# Nineteen Edits to a Nanobody on a Helical Protein Face

The surface covered here is mostly helical: greasy side chains sit among acids and bases, with a loop at one edge. It belongs to a P-II family nitrogen regulator from an Acholeplasmataceae bacterium, and the binder is a nanobody. All structures are computed models, and whether an edit helps, hurts or leaves binding unchanged is also a computed judgement, not a measurement. Residues are numbered sequentially along each chain, not by an antibody scheme.

Target sequence: MKAVVIVLNDLNYLDEVLEAFVRLGVEGATILDSYGMGKALRDSKSLNYLMKGSIERSIPKETESSKTIFSIVPDNEKADFLIKTIESILYRSESKLVGFLFSLPVSSINPIIKK

Starting nanobody: QVQLQESGGGLVQPGGSLRLSCAASGSVSSILIMGWYRQVPGKERELVATILNTGSTYFADSARGRFTISRGNAKNTVYLQMNNLKPEDTAVYYCWSELYGRRGRETWGQGTQVTVSS

Here is the predicted structure of the unmutated complex.
């Protein structure tokens, strides 16, 4: 089983990404508000001095916040197909920084469900 | 928008094969995924197989190893080759597609009956 993780900067695609999860039978995902190190450095009075060179050039002005979406997918082939599906969706974006996605092996999942 | 027409269903003996076809028409350049679901009476539709516009495929466990999915050329026709059919494969098979975009809509065919009976 795999954790599929998407760091999405072009938020115009959030709904389409979530629709892909649902349509491929992924029953749930966790959505976190997130932002990258560049925004954290830029907004910090004590760390702003680190905004130089390649770090400064790598941060798009219009994408200062992002969403991080993750889900545990028991079927590895479904996880891989979901990743390829999301890639197909996001390659349509005209943004310079769209996001990135990856997967991790997961040894176990322990739902805490009471009735 | 997109319209889907299935064909190829029928009655077959256990161990036999069938090939289902689904022809898409209309705004076919917007298609992200095509595939097949099936439904046994009294149960929810279940995914059988899908194919992305890029050619990548996915199969549910029940179909994996016995079924293949492929795409025809310019007409956006998808084929489901079903081999070594079992009575448990008896269902109405629906072609299905998803389109790109926020207004992305799933589209369903009318269904074709597959019956596997001795």
């Amino acid at each position: 089983m795999k954790a599929v993780v998407i760091v999405l900067n072009d938020l115009n695609y959030l709904d389409e990404v979530l629709e892909a999860f649902v349509r491929l039978g992924v029953e749930g995902a966790t959505i976190l508000d997130s932002y990258g190190m560049g925004k954290a450095l830029r907004d910090s009075k004590s760390l702003n001095y680190l905004m130089k060179g390649s770090i400064e050039r790598s941060i798009p002005k219009e994408t200062e916040s992002s969403k991080t979406i993750f889900s545990i997918v028991p079927d590895n082939e479904k996880a891989d197909f979901l990743i390829k599906t999301i890639e197909s969706i996001l390659y349509r974006s005209e943004s310079k920084l769209v996001g990135f996605l990856f997967s991790l092996p997961v040894s176990s999942i322990n739902p805490i469900i009471k009735k | 928008q997109v319209q889907l027409q299935e064909s190829g269903g029928g009655l077959v003996q256990p161990g036999g094969s069938l090939r289902l076809s689904c022809a898409a028409s209309g705004s076919v350049s917007s298609i992200l995924i095509m595939g097949w679901y099936r439904q046994v009476p009294g149960k929810e539709r279940e995914l059988v197989a899908t194919i992305l516009n890029t050619g990548s495929t996915y199969f549910a466990d029940s179909a994996r190893g016995r079924f293949t999915i492929s795409r025809g050329n310019a007409k956006n026709t998808v084929y489901l080759q079903m081999n070594n059919l079992k009575p448990e494969d008896t269902a109405v098979y629906y072609c299905w597609s998803e389109l790109y975009g926020r207004r992305g809509r799933e589209t369903w065919g009318q269904g074709t009956q597959v019956t596997v009976s001795s």

One target helix offers E16, E19, A20 and R23. Another offers E77, K78, F81, K84, T85, S88, I89 and R92, with D75 in a loop nearby. In the starting model, the binder's CDR2 (T50, L52, S56, Y58) gathers around F81. Its CDR3 reaches R23 through E98, and I89 and R92 through Y100. L32 in CDR1 also rests on I89, while framework residue R64 forms salt bridges with D75 and E77.

Each trial edits the baseline, meaning the best design so far. The starting nanobody is the first baseline.

## Trial 1: R102E

R102E, in the binder's CDR3, is less likely to bind, by the model. The side chain of R102 hydrogen-bonds to the backbone of the target's N12, whereas E102 finds no lasting partner. Charge is a plausible reason: the target's acidic D15 and E16 are close by, which should suit arginine better than glutamate. The baseline stays as it is.

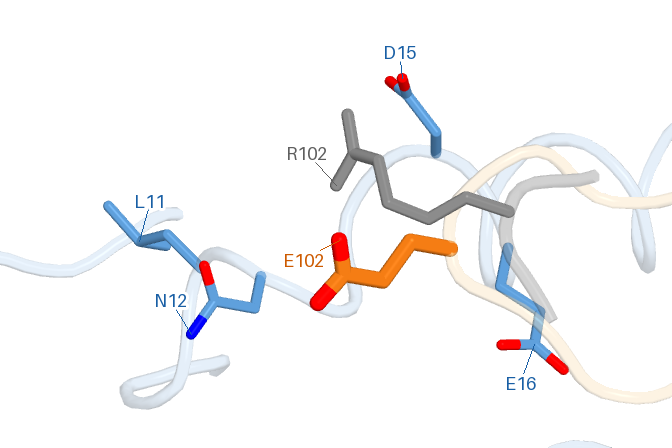
Close-up of R102E, with the old side chain in gray, the new one in orange and the target's L11, N12, D15 and E16 in blue. In every panel, a dashed line is a polar contact in that particular model; the description keeps to bonds found in a majority of the models.

## Trial 2: Y58Q

Y58Q, in CDR2, is predicted to bind far worse. Y58 hydrogen-bonds to the target's D75 and lies against E77, K78 and F81. With Q58, the model no longer settles on a trustworthy placement, so there are no new contacts to interpret. Glutamine is polar and has no aromatic ring, which probably makes it a poor neighbor for F81. The edit is dropped.

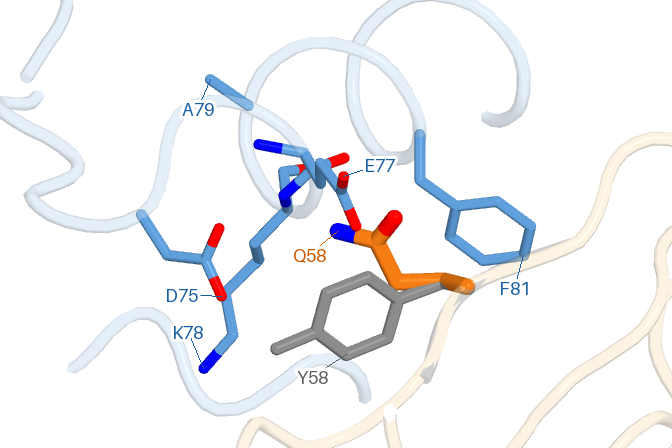
Close-up of Y58Q, with the variant laid onto the earlier design's pose, beside the target's D75, E77, K78, A79 and F81.

## Trial 3: E98D

E98D, which shortens an acidic side chain in CDR3, ranks better and becomes the new baseline. Both acids form a salt bridge with the target's R23, though D98 also comes close to E19, a like charge. Elsewhere, L32 gains contact with S88 and R92, the backbone of S30 hydrogen-bonds to R92, and Y100 lets go of R92. Since both versions keep the salt bridge, the predicted gain may owe more to the shorter side chain and these knock-on shifts than to charge itself.

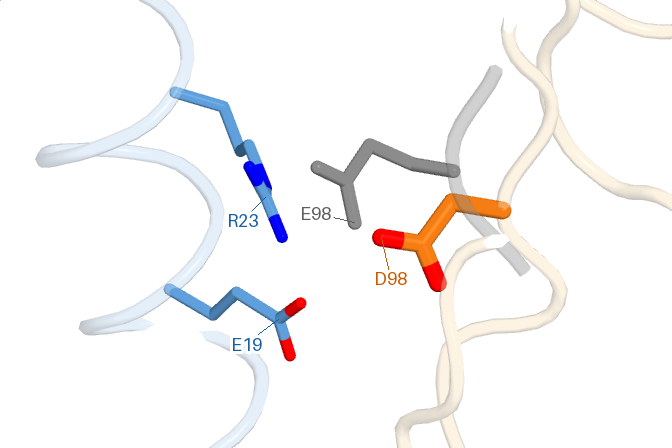
Close-up of E98D beside the target's E19 and R23.

## Trial 4: Y100I

With D98 in place, Y100I in CDR3 makes the modelled interaction weaker. Y100 rests on the target's E16, E19 and I89, and its backbone hydrogen-bonds to R92. I100 touches mainly R92, and the contacts that S30 and L32 make with R92 and S88 disappear too. In this pose, the smaller side chain seems to cover less of the target. Y100 stays in the baseline.

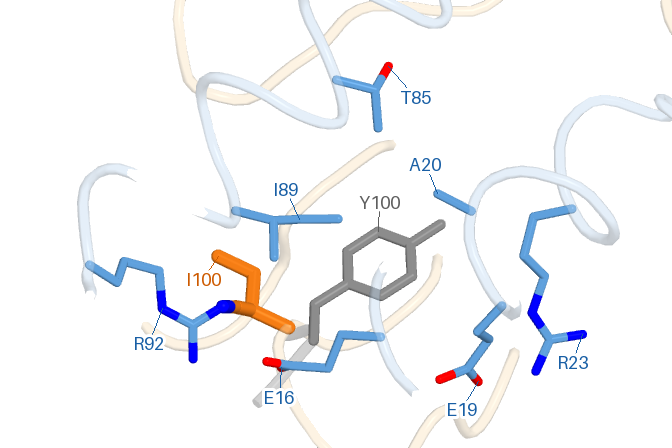
Close-up of Y100I beside the target's E16, E19, A20, R23, T85, I89 and R92.

## Trial 5: I33L

I33L, in CDR1, is more likely to bind, by the model, and joins E98D in the baseline. Isoleucine and leucine are equally greasy and differ only in where they branch, and both rest on the target's F81. Around them, Y100 regains R92, while S30 and L32 lose their contacts with R92 and S88. This mixed exchange does not clearly explain the result; leucine's shape may simply suit F81 better.

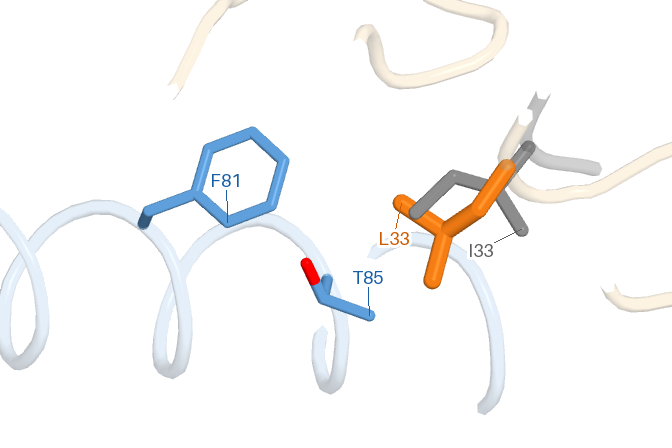
Close-up of I33L beside the target's F81 and T85.

## Trial 6: Y58F

Y58F, which removes only a hydroxyl group, ranks level with the baseline. The hydrogen bond to the target's D75 goes, but F58 still lies against E77, K78 and F81. Together with the glutamine result, this suggests that the aromatic ring matters more here than the hydroxyl. With no predicted gain, Y58 is retained.

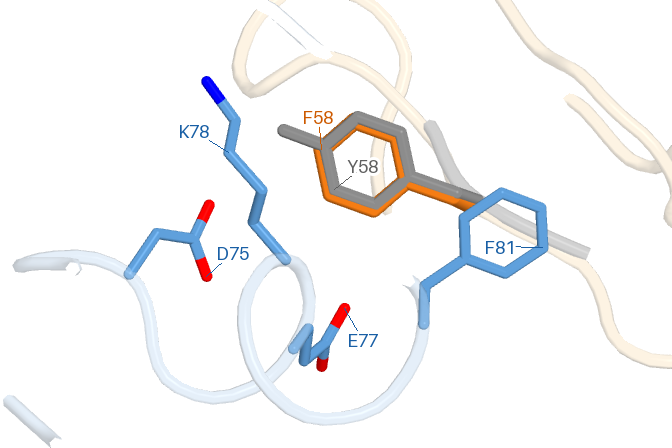
Close-up of Y58F beside the target's D75, E77, K78 and F81.

## Trial 7: L52H

L52H, in CDR2, is predicted to bind far worse. Yet H52 keeps L52's contacts with the target's F81, K84 and T85, and adds a hydrogen bond to S88. Nearby, S56 reaches K84, and R105 forms a salt bridge with E19 while sitting close to the like-charged R23. The contacts therefore don't account for so large a drop. One possibility is that histidine, being more polar, is less at home beside F81. The baseline keeps L52.

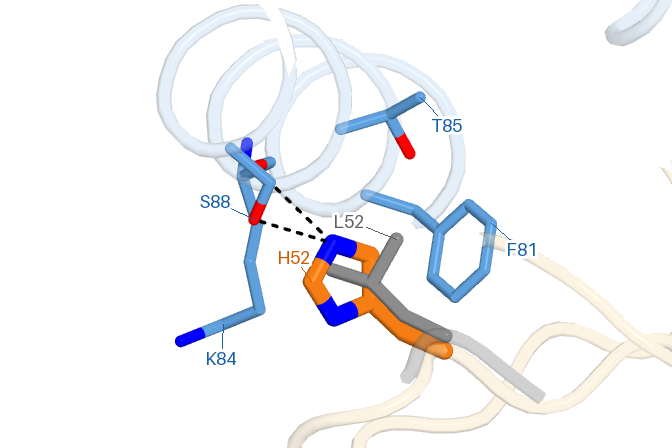
Close-up of L52H beside the target's F81, K84, T85 and S88.

## Trial 8: Y100W

Y100W ranks worse. In the current baseline, the side chain of Y100 hydrogen-bonds to the target's S88, including its backbone, and lies against S88, I89 and R92. W100 holds on to R92 alone. Tryptophan is aromatic too, but its extra bulk may not fit where tyrosine does. The edit is not carried forward.

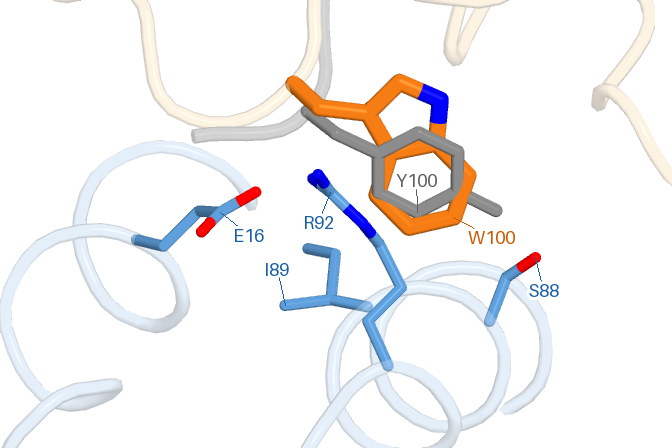
Close-up of Y100W beside the target's E16, S88, I89 and R92.

## Trial 9: S56Y

S56Y, in CDR2, leaves predicted binding essentially unchanged. The small S56 touches the target's F81; the larger Y56 touches F81 and K84. More contact brings no predicted benefit here, and the contacts themselves don't say why. The baseline keeps S56.

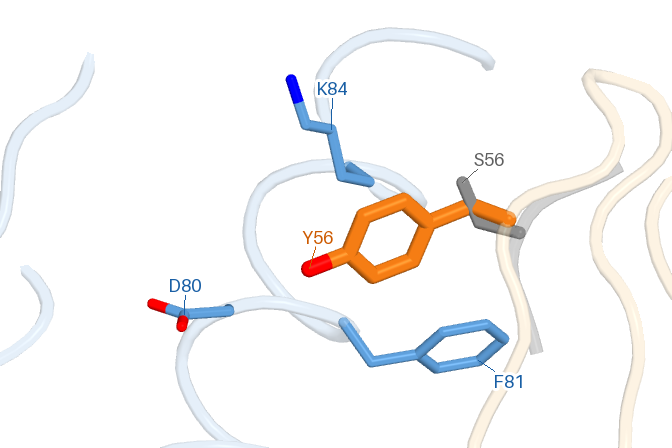
Close-up of S56Y beside the target's D80, F81 and K84.

## Trial 10: N53F

N53F, in CDR2, is predicted to bind worse. N53 hydrogen-bonds to the target's S88, while F53 can only lie against it. Serine is small and polar, so giving up a polar partner for a greasy ring is probably a poor exchange. N53 remains in the baseline.

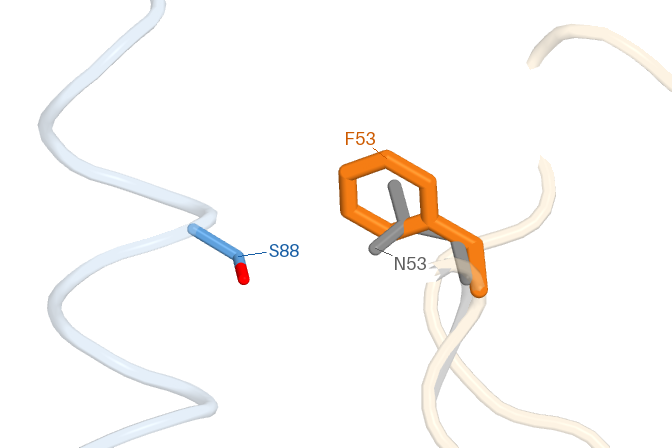
Close-up of N53F beside the target's S88.

## Trial 11: R103Y

R103Y, in CDR3, makes no real difference to the modelled interaction. R103 only grazes the target's E19, and Y103 does the same. A side chain with so little contact probably has little to lose when its charge is removed. The baseline does not change.

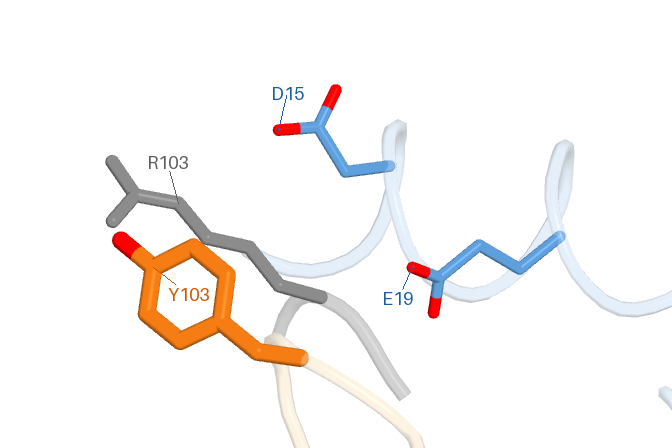
Close-up of R103Y beside the target's D15 and E19.

## Trial 12: R103N

R103N, at the same position, also ranks about even with the baseline. Here the backbone of N103 gains a hydrogen bond to the target's E19, without any predicted improvement. As with tyrosine, losing the positive charge appears to cost little at this spot. R103 is kept.

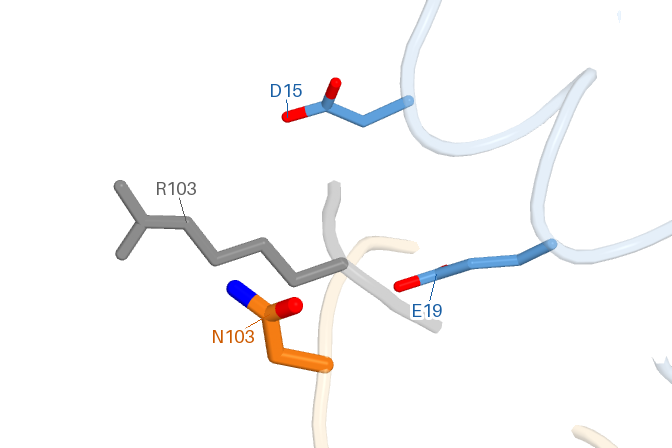
Close-up of R103N beside the target's D15 and E19.

## Trial 13: Y100I

Y100I, now tried alongside both D98 and L33, is predicted to bind better and enters the baseline. Y100 gives up its hydrogen bonds to the target's S88. In return, I100 nestles against E16, E19, A20, R23 and I89, and its backbone hydrogen-bonds to R92. The backbone of L99 also bonds to R92, and that of G101 switches from E16 to E19. On the debit side, D98 again sits near the like-charged E19, and E106 no longer rests on R23.

A compact, greasy side chain plausibly suits A20 and I89. The same edit ranks worse in trial 4, where position 33 is still isoleucine, so its value depends on context. The contacts don't show how L33 makes the difference.

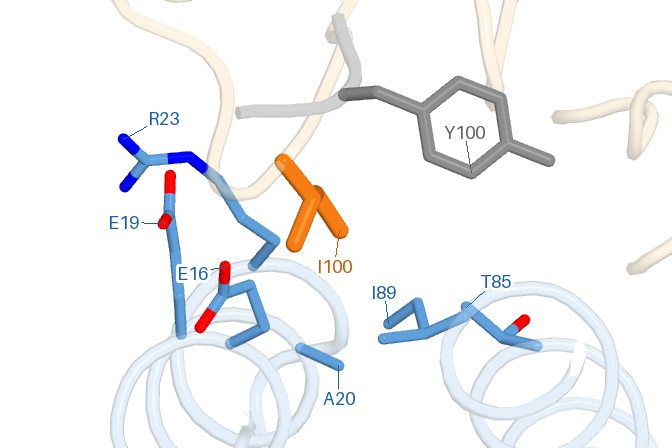
Close-up of Y100I, with the old binder laid onto the new pose, beside the target's E16, E19, A20, R23, T85 and I89.

## Trial 14: Y58P

Y58P is far less likely to bind, by the model. Y58 again offers its hydrogen bond to the target's D75 and its contacts with E77, K78 and F81, and with P58 the binder has no dependable modelled placement. Proline, like glutamine, lacks the aromatic ring that phenylalanine preserves, which fits all the results at this position. The baseline keeps Y58.

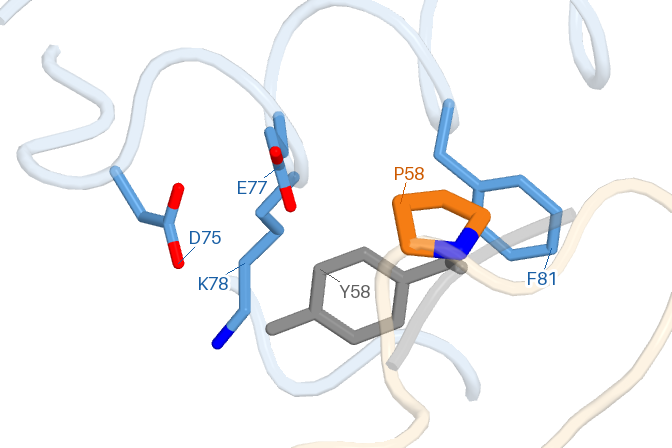
Close-up of Y58P beside the target's D75, E77, K78 and F81.

## Trial 15: R102W

R102W weakens the modelled interaction. Neither R102 nor W102 holds a steady contact with the target in these models, so the visible changes are indirect. The backbone of L99 loses its bond to R92, I100 moves from E16 and E19 to R92, and N53 gains a hydrogen bond to S88. Losing a positive charge near an acidic stretch of the target could explain this result and that of R102E, but the evidence is thin. R102 stays.

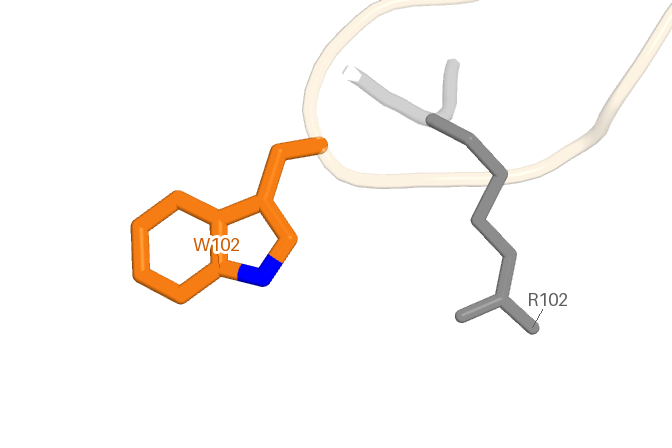
Close-up of R102W, with the old binder laid onto the new pose; no target residue is close enough to be drawn.

## Trial 16: D98Q

D98Q is predicted to bind worse. D98 forms a salt bridge with the target's R23 and rests against it, despite the nearby E19. Q98 merely brushes both residues. I100 again leaves E16 and E19 for R92, the L99 backbone bond to R92 is lost, and N53 and the backbone of G101 gain hydrogen bonds to S88 and E16. Glutamine carries no charge, so it eases the clash with E19 but cannot pair with R23 as an acid does. The baseline holds.

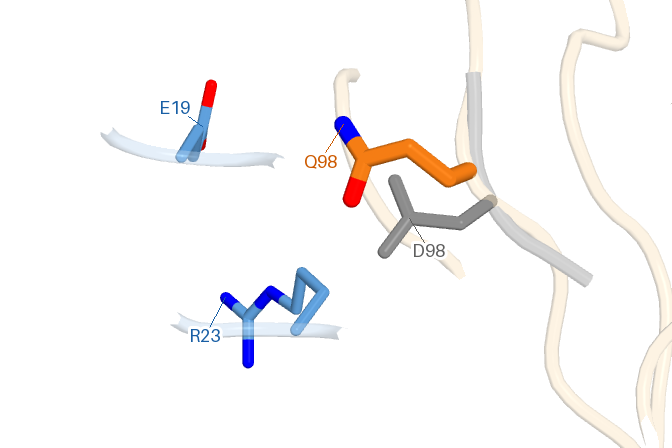
Close-up of D98Q beside the target's E19 and R23.

## Trial 17: L99I

L99I, in CDR3, ranks worse. The backbone of L99 hydrogen-bonds to the target's R92, whereas I99 only skims that residue. Isoleucine branches right next to the backbone, which may disfavor the loop shape that this bond needs. L99 is retained.

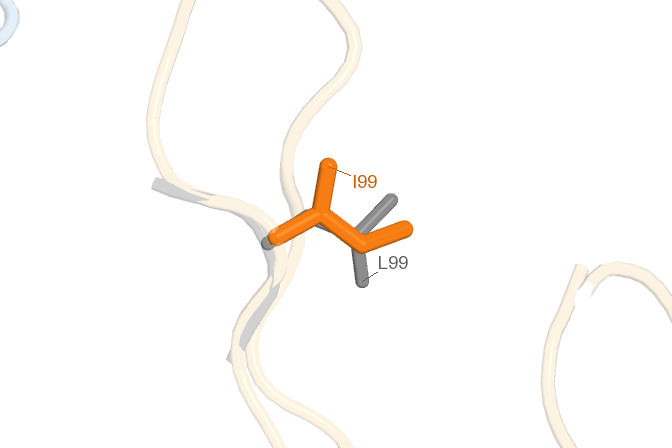
Close-up of L99I; no target residue is close enough to be drawn.

## Trial 18: I51A

I51A, in CDR2, is predicted to bind about as well as the baseline. Both I51 and the much smaller A51 make only marginal contact with the target's F81. Trimming a side chain that contributes so little contact would be expected to change little. I51 stays.

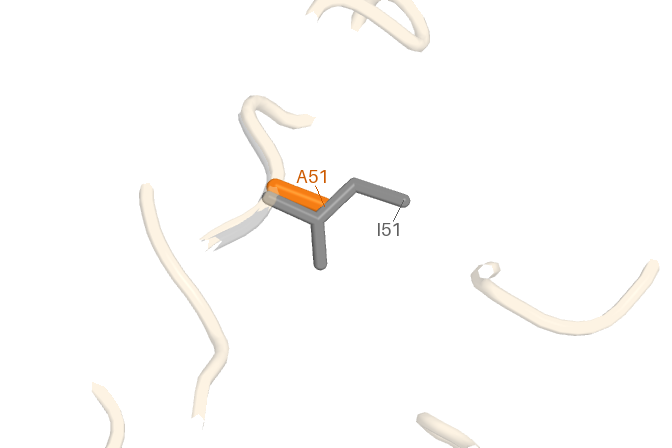
Close-up of I51A; no target residue is close enough to be drawn.

## Trial 19: L32P

L32P, in CDR1, makes the modelled interaction far weaker. L32 rests on the target's I89, but P32 just grazes R92, and I100 loses its contacts with E19 and R23. Proline stiffens the backbone, which may disturb the loop as well as remove leucine's greasy contact. The baseline survives unchanged.

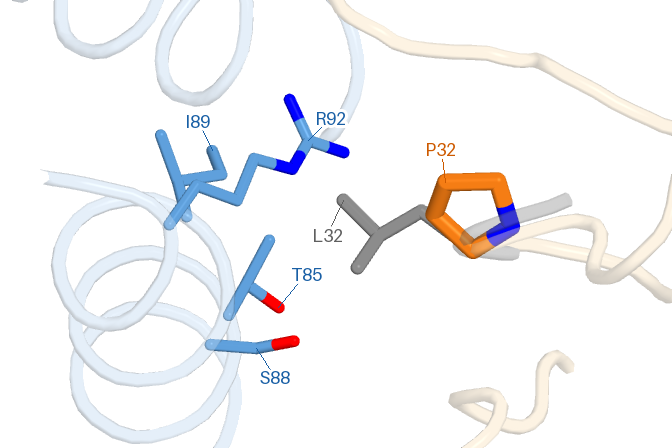
Close-up of L32P beside the target's T85, S88, I89 and R92.

## The final design

The overall best is the baseline left by trial 13, which carries E98D, I33L and Y100I. It is predicted to bind far better than the starting nanobody, although its modelled interface earns only moderate confidence.

Final nanobody: QVQLQESGGGLVQPGGSLRLSCAASGSVSSILLMGWYRQVPGKERELVATILNTGSTYFADSARGRFTISRGNAKNTVYLQMNNLKPEDTAVYYCWSDLIGRRGRETWGQGTQVTVSS

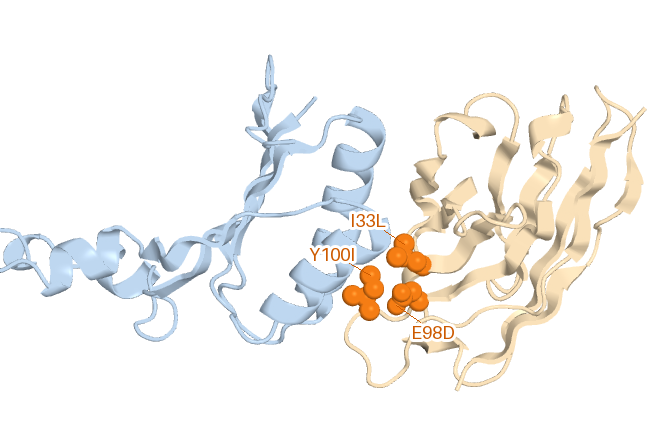
The whole final complex, with the target in pale blue, the binder in pale orange and the side chains that differ from the start as orange spheres.

## What this target wants from a binder

Around F81, the predictions favor greasy and aromatic side chains. Position 58 needs an aromatic ring: tyrosine and phenylalanine rank alike, while glutamine and proline fare far worse. Leucine is favored at 52 over histidine, and at 33 over isoleucine. Leucine at 32, resting on I89, is strongly preferred to proline.

Near R23, position 98 calls for an acid, with aspartate ranked above glutamate and neutral glutamine below aspartate. Position 100 depends on its surroundings: isoleucine ranks above tyrosine once leucine is at 33, but below it beforehand. Tryptophan also ranks below tyrosine there.

The predictions also favor leucine at 99, where the backbone can bond to R92, and asparagine at 53, which can offer S88 a polar partner. Arginine at 102 is preferred to glutamate or tryptophan, though its role is less clear. Positions 51, 56 and 103 tolerate the edits tried, so they look less promising for large gains.

What to avoid, on this evidence, is proline at 32 or 58, a polar replacement at 52 or 58, and loss of the acid at 98. Extra contacts alone are no guarantee: L52H and S56Y both add some without any predicted benefit.